Designing a minibinder against Replication protein H

A phenylalanine on a β-strand, with a leucine and charged residues on a helix nearby, marks this site on Replication protein H from Halobacteriales. The binder has 64 residues and meets the site with two helices. Every structure and outcome here is a prediction, with no affinity measurement behind it.

Target sequence: MYTVVGCPDCGTLKIVDGRPETTRCPRCGRRSSFEKLRAFYRSEDLDAAREARARLLADRSDDATSAAGERAESGAGGTTGRRETVLAALRDLDRPTEAEVIERAGESGVPADYVREVIEKLRRRGEVTETDGRYRLL

Starting binder: SSDDDDDDDADDDAYDRWYGRRLRNAIDILERRLRSGKATRIDQEILREFERRYQEYLRRRRRA

Backbone model:
């Protein structure tokens, strides 16, 4: 018997085999009592449970169901687009500080910690220079 | 009592609302697949279960 449940902390959807007393979120590590979790779907067929999970993962709030869904700028939401967003901020701003890059990338929904990591990686590889707390792509 | 369940109740309410929203969204997607003729047999079975659980959810919300 497979049960599709979601993590109360991060919303990660997972499939649980059987009825354990507790289960742990694979993403955030939260330990939850199985009986407190809301079941979305239960089946003895793992493939059916996987399909149910896939339908729950789909997100219609992005207009992804629209044929014109590409009108929404795809670079604003994708993980691969986050790196390009940081690079664009470094190119477009004139010698920005870290805070300025964070503010600019944050307009596109990029987390501040991610920006800091990208800048650090670029500095280590020699792809950006820092002078007086300001950065410039080389 | 040693532990107060009020904080857990607030977290449970937020989780319950998230659960309902996720179900509603999935039902909307499956209904569109059905209308466009793209729904599989498994999609139809899943839709029936999601709708049953969504009605159950709505009844819980009214009683709370």
């Amino acid at each position: 018997m497979y049960t599709v449940v979601g993590c109360p902390d991060c919303g990660t959807l997972k499939i649980v085999d059987g009825r354990p007393e507790t289960t742990r979120c694979p993403r955030c590590g939260r330990r939850s009592s199985f009986e407190k979790l809301r079941a979305f779907y239960r089946s003895e067929d793992l493939d059916a449970a996987r399909e149910a999970r896939a339908r729950l993962l789909a997100d219609r709030s992005d207009d992804a169901t629209s044929a014109a869904g590409e009108r929404a700028e795809s670079g604003a939401g994708g993980t691969t687009g986050r790196r390009e967003t940081v690079l664009a901020a470094l190119r477009d701003l004139d010698r920005p500080t870290e805070a300025e890059v964070i503010e600019r990338a944050g307009e596109s929904g990029v987390p501040a910690d991610y920006v800091r990591e990208v800048i650090e990686k670029l500095r280590r590889r020699g792809e950006v220079t820092e002078t007086d707390g300001r950065y410039r792509l080389l | 009592s040693s532990d107060d369940d009020d904080d857990d109740d607030a977290d449970d309410d937020a989780y319950d609302r998230w659960y309902g929203r996720r179900l509603r969204n999935a039902i909307d997607i499956l209904e569109r697949r059905l209308r466009s003729g793209k729904a599989t047999r498994i999609d139809q079975e899943i839709l029936r279960e999601f709708e049953r659980r969504y009605q159950e959810y709505l009844r819980r919300r009214r009683r709370a």

Each mutant is compared with its parent, the best design so far. Changes are always in the binder.

1. Binder Trp18 rests on target Gly6, Gly11 and Phe40, and binder Asp43 pairs with target Arg55. What does W18H+D43E do? Result: The predicted effect is strongly negative. No reliable binding mode emerges. Histidine may cover too little surface, but the two changes cannot be separated.

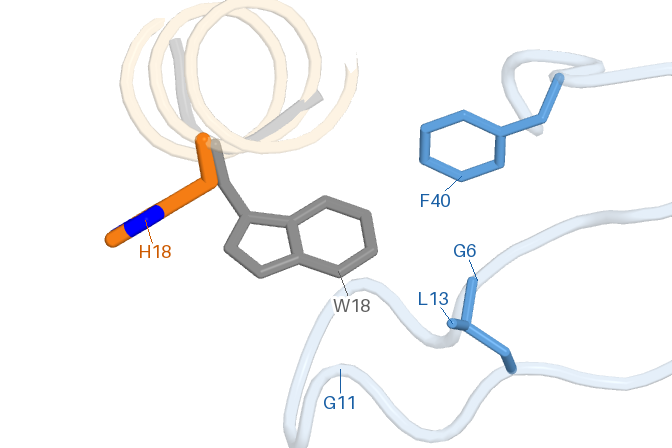
W18H overlaid near target Gly6, Gly11, Leu13 and Phe40, with the old side chain gray, the new one orange and target residues blue. Throughout, dashed lines are the polar contacts of just the one model drawn; the description keeps to bonds found in a majority of the models.

2. Binder Leu30 lies against target Arg55, binder Arg32 has no lasting contact, and binder Arg60 meets target Arg38. How does L30F+R32E+R60H fare? Result: It is predicted to be deleterious. The binder shifts, Phe30 stays on target Arg55, and His60 only grazes target Arg38. No single cause stands out.

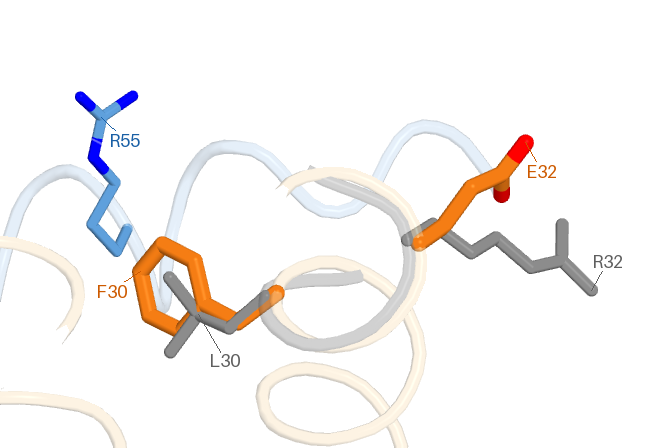
L30F and R32E with target Arg55.

3. What about W18M+A26Y, which replaces that same tryptophan and the alanine facing target Leu56? Result: The predicted effect is strongly negative. Met18 merely brushes target Cys7 and Gly11, Tyr26 meets target Leu56 and Asp59, and the displaced binder loses hydrogen bonds to the target backbone. Lost ring packing, added bulk or both could be responsible.

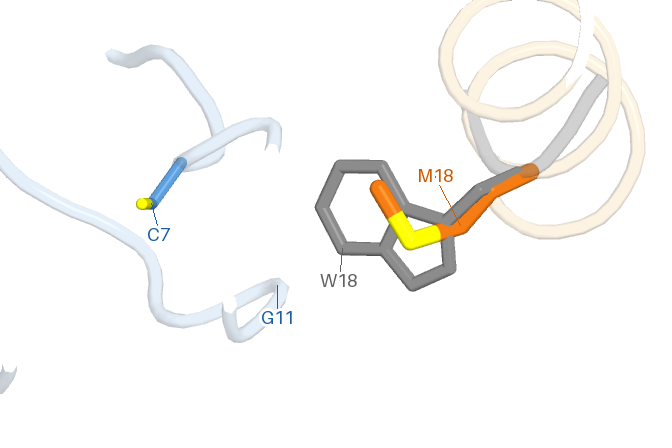
W18M with target Cys7 and Gly11.

4. Binder Ile42 leans on target Glu51. Does I42V matter? Result: It is predicted to be neutral. Valine keeps the contact, so the missing carbon probably adds little.

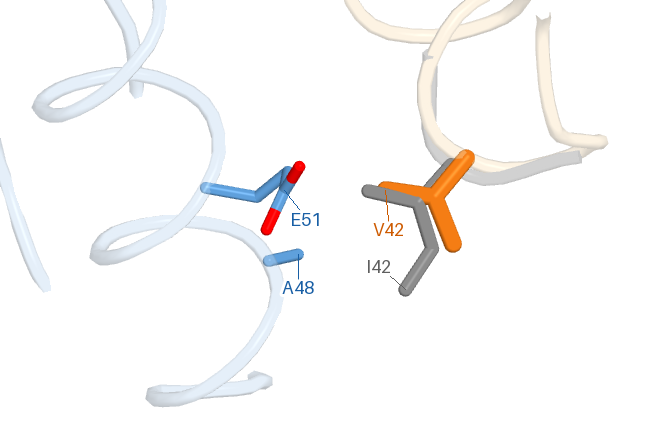
I42V with target Ala48 and Glu51.

5. Binder Tyr19 covers target Arg38, Ala39 and Phe40, while binder Asn25 hydrogen-bonds to the target backbone at Ala58, and Arg53 at Ala39 and Phe40. What follows from Y19W+N25R+R53Y? Result: The predicted effect is positive, and this mutant becomes the parent. Trp19 and Arg25 keep their predecessors' contacts, while Tyr53 gives up the hydrogen bonds but stays on target Phe40. Binder Leu58 and Arg61 gain contacts toward the target's C-terminus. More aromatic surface around Phe40 may help, though no change is tested alone.

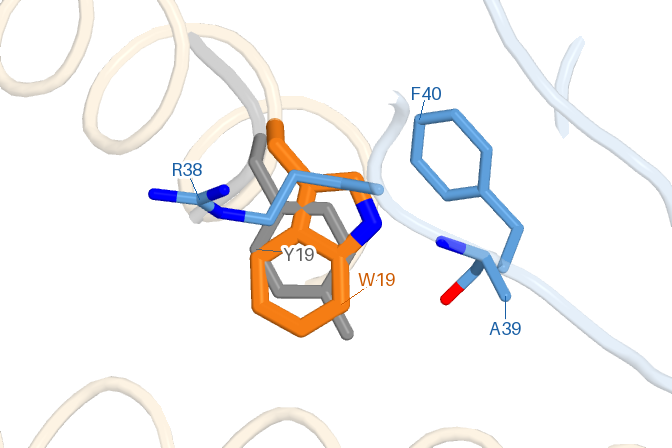
Y19W with target Arg38, Ala39 and Phe40.

6. Binder Arg17 has no regular partner, Trp19 covers target Arg38 to Phe40, and Asp43 pairs with target Arg55. Where does R17W+W19I+D43L lead? Result: It is predicted to be highly deleterious. Trp17 finds no partner, Ile19 loses the hydrogen bond to target Ala39, and Leu43 cannot form a salt bridge. The binder also shifts, breaking its salt bridges to target Arg125 and Glu127. Any of these losses may contribute.

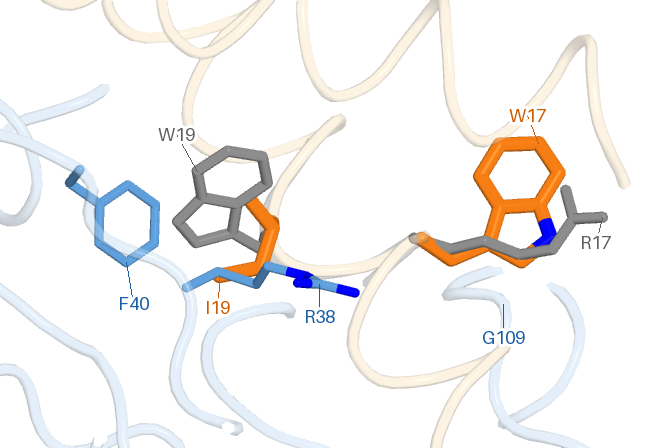
W19I and R17W with target Arg38, Phe40 and Gly109.

7. Binder Arg24 pairs with target Glu127, and binder Arg33 lies against the like-charged target Arg55. What comes of R24K+R33M? Result: The predicted effect is negative. Met33 keeps its packing, but Lys24 holds no contact, and binder Asp28 and Tyr54 lose target Arg125 and Glu127 respectively. Lysine may lack the reach and hydrogen-bonding geometry of arginine, although R33M could share the cost.

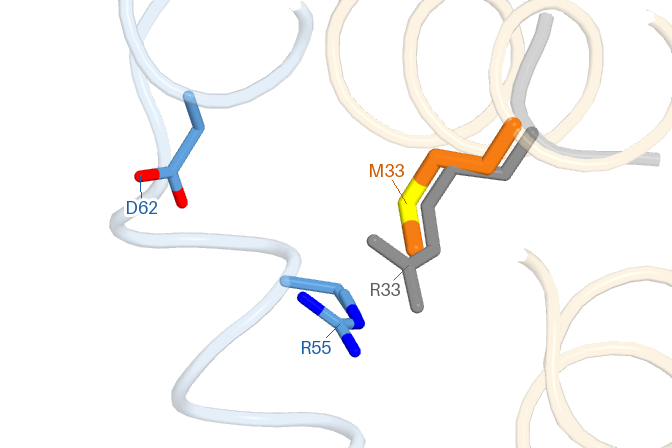
R33M with target Arg55 and Asp62.

8. Binder Trp19 sits by target Phe40, Glu49 on target Tyr41, and Arg60 near target Arg38. How about W19E+E49D+R60I? Result: A large negative effect is predicted. The model settles on no dependable placement. A carboxylate in an aromatic pocket is a plausible cause, but the other changes may matter too.

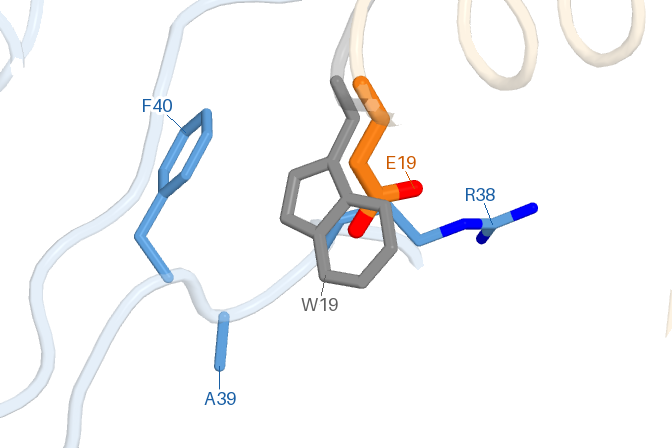
W19E overlaid near target Arg38, Ala39 and Phe40.

9. Binder Ile29 touches target Ala58. What does I29Y bring? Result: The predicted effect is neutral. Tyrosine also reaches target Arg55, while the hydrogen bond from binder Arg61 to target Arg136 disappears. Extra contact need not mean a better design.

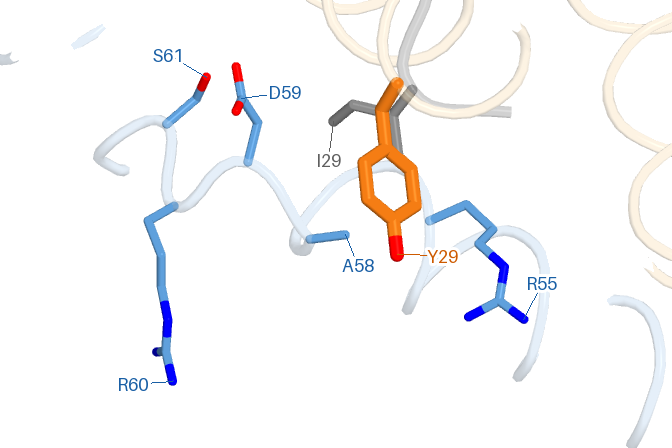
I29Y with target Arg55, Ala58, Asp59, Arg60 and Ser61.

10. What happens with R24Y, at the arginine paired with target Glu127? Result: It is predicted to be deleterious. Tyr24 lies on target Arg83 and Leu87 instead, and binder Asp28 swaps target Arg125 for Arg83. Together with the lysine mutant, this suggests that arginine in particular organizes these charged contacts.

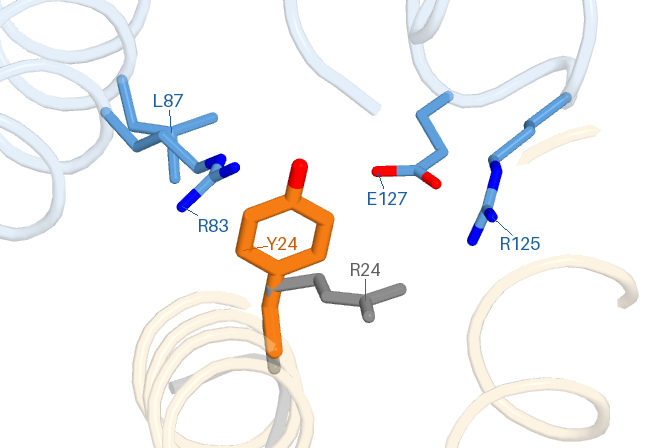
R24Y with target Arg83, Leu87, Arg125 and Glu127.

11. Binder Arg61 rests on target Leu138 and uses its backbone to hydrogen-bond to target Arg136. What is the effect of R61L? Result: The predicted effect is strongly negative. Leu61 holds no contact, the binder moves, and the salt bridges to target Arg125 and Glu127 vanish. Since I29Y lost the hydrogen bond at no evident cost, the long arginine side chain may be what steadies this arrangement.

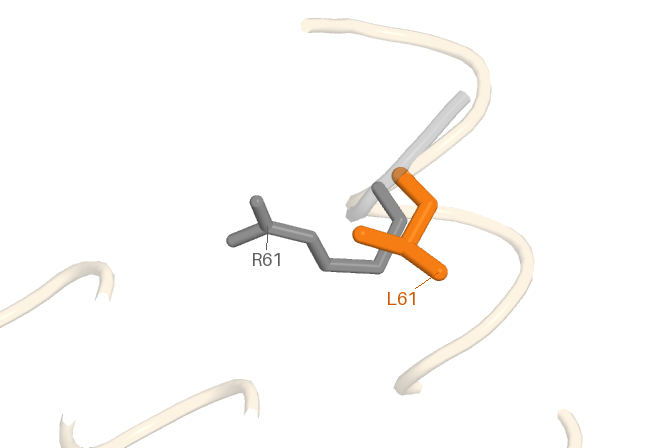
R61L, shown without target residues.

12. Binder Tyr15 lies on target Pro8, Leu37 and Arg38 and hydrogen-bonds to the target backbone at Gly6 and Arg38. What does Y15A do? Result: It is predicted to be highly deleterious. Alanine keeps none of these contacts, and binder Trp18 loses its packing too, despite gains at binder positions 19 and 22. The tyrosine appears to anchor both itself and its neighbor.

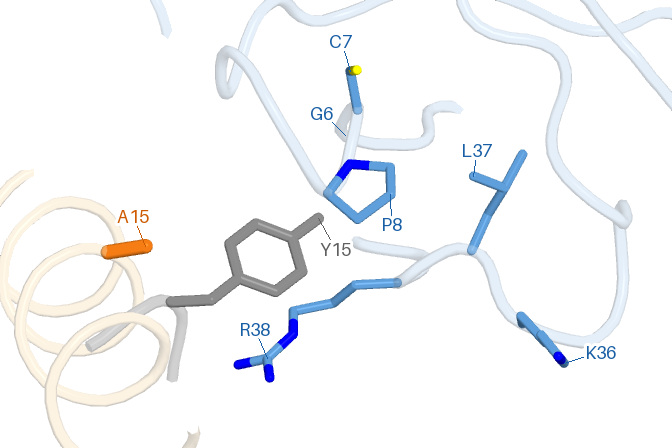
Y15A with target Gly6, Cys7, Pro8, Lys36, Leu37 and Arg38.

13. Binder Arg32 grazes target Arg60, and binder Glu49 rests on target Tyr41. How does R32W+E49T compare? Result: The pair is predicted to be neutral. Trp32 finds no lasting partner and Thr49 stays on the tyrosine, suggesting that neither original charge is essential.

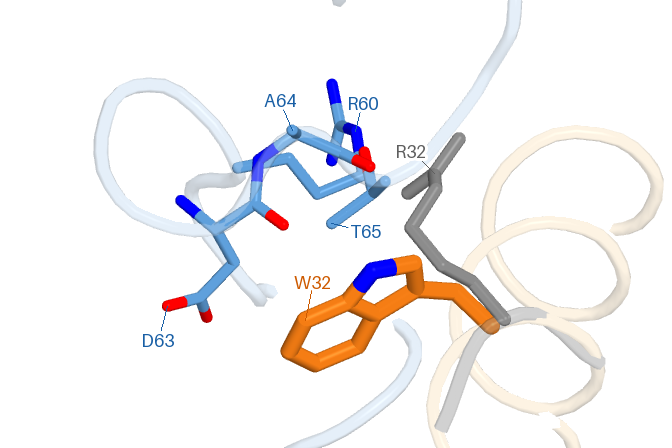
R32W with target Arg60, Asp63, Ala64 and Thr65.

14. Binder Arg25 hydrogen-bonds to the backbone of target Ala58, Asp28 pairs with target Arg125, and Arg61 meets target Arg136 and Leu138. What about R25G+D28A+R61Q? Result: The predicted effect is negative. Gly25 only skims the target, Ala28 and Gln61 hold no contacts, and the shifted binder loses its salt bridge to target Glu127. The cost is probably shared, and glycine may also loosen the helix.

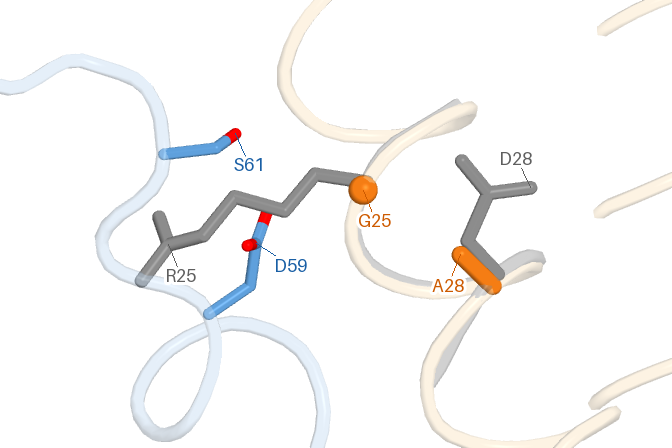
R25G and D28A with target Asp59 and Ser61.

15. Binder Trp19 and Tyr53 both touch target Phe40, and Ala26 touches target Leu56. Where does W19Y+A26G+Y53N land? Result: It is predicted to be deleterious. Tyr19 preserves the tryptophan's contacts, but Gly26 makes only glancing ones and Asn53 trades ring packing for a hydrogen bond to the target backbone. The binder shifts and loses its salt bridges to target Arg125 and Glu127. Reduced nonpolar packing is a possible explanation.

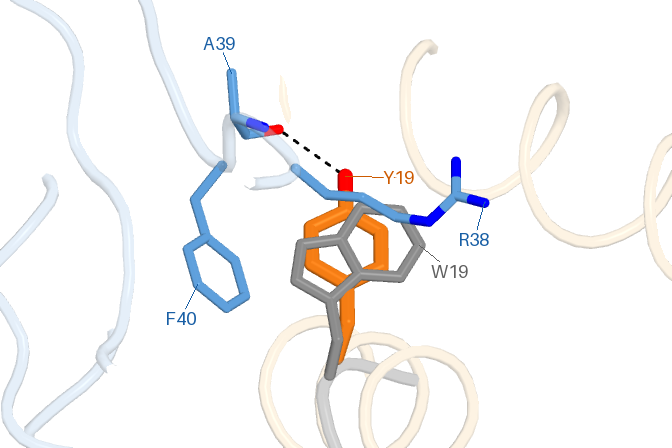
W19Y with target Arg38, Ala39 and Phe40.

16. Binder Arg22 lies on target Phe40 and Leu56 and hydrogen-bonds to the latter's backbone. What does R22M change? Result: The predicted effect is positive, making this the new parent. Methionine keeps both packing contacts without the hydrogen bond, and binder Phe50 now reaches target Phe40, though some contacts elsewhere lapse. An uncharged, flexible chain probably suits this hydrophobic patch better than a partly buried charge.

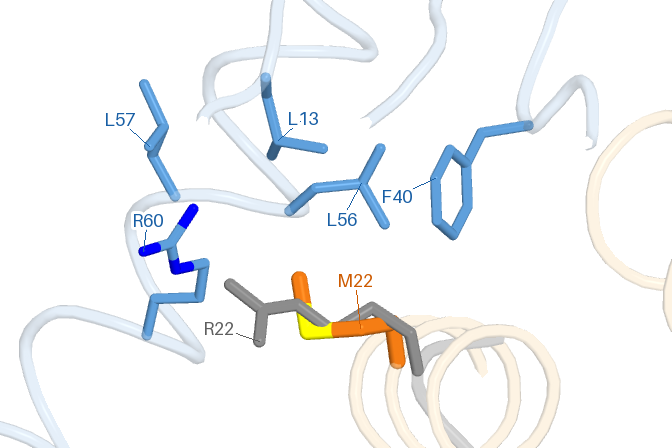
R22M with target Leu13, Phe40, Leu56, Leu57 and Arg60.

17. Binder Ile42 touches target Glu51, and Glu49 touches target Tyr41. What comes of I42L+E49Q? Result: The pair is predicted to be beneficial and is kept. Leu42 adds target Ala48, Gln49 adds a hydrogen bond to the backbone of target Arg42, and binder Glu45 engages target Tyr41. Glutamine can donate a hydrogen bond where glutamate cannot, but either change could account for the gain.

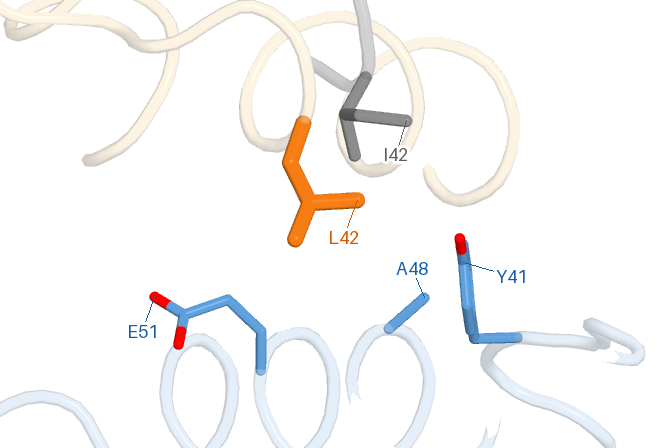
I42L with target Tyr41, Ala48 and Glu51.

This last mutant is the best overall. It carries Y19W+R22M+N25R+I42L+E49Q+R53Y, has a confidently modelled interface, and is predicted to be far better than the start.

Final binder: SSDDDDDDDADDDAYDRWWGRMLRRAIDILERRLRSGKATRLDQEILRQFERYYQEYLRRRRRA

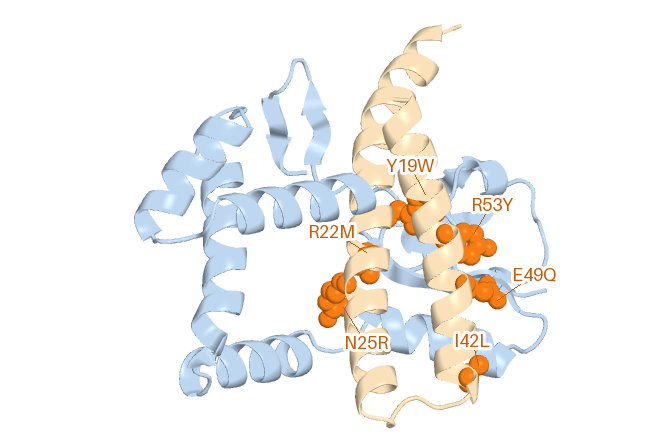
The final complex, with the target pale blue, the binder pale orange and the changed side chains as orange spheres.

So what does this target want? The predictions favor a hydrophobic cluster around target Phe40 and Leu56, built from binder Trp18, Trp19, Met22, Leu23, Ala26, Phe50 and Tyr53, with Tyr15 anchored beside target Pro8 and Arg38. Single changes support Tyr15, Met22, Arg24 and Arg61, although Arg61 shows no steady contact in the final model. Evidence for the other aromatic residues comes from contacts and combined changes.

Around that core, the models favor keeping binder Asp16, Arg24 and Asp43 paired with target Arg38, Glu127 and Arg55 respectively, and having Leu42 and Gln49 near target Tyr41. Binder positions 29 and 32 look more tolerant. The predictions argue against shrinking the aromatic residues, placing charge at 19 or 22, putting glycine in the first helix, and replacing the arginines at 24 and 61.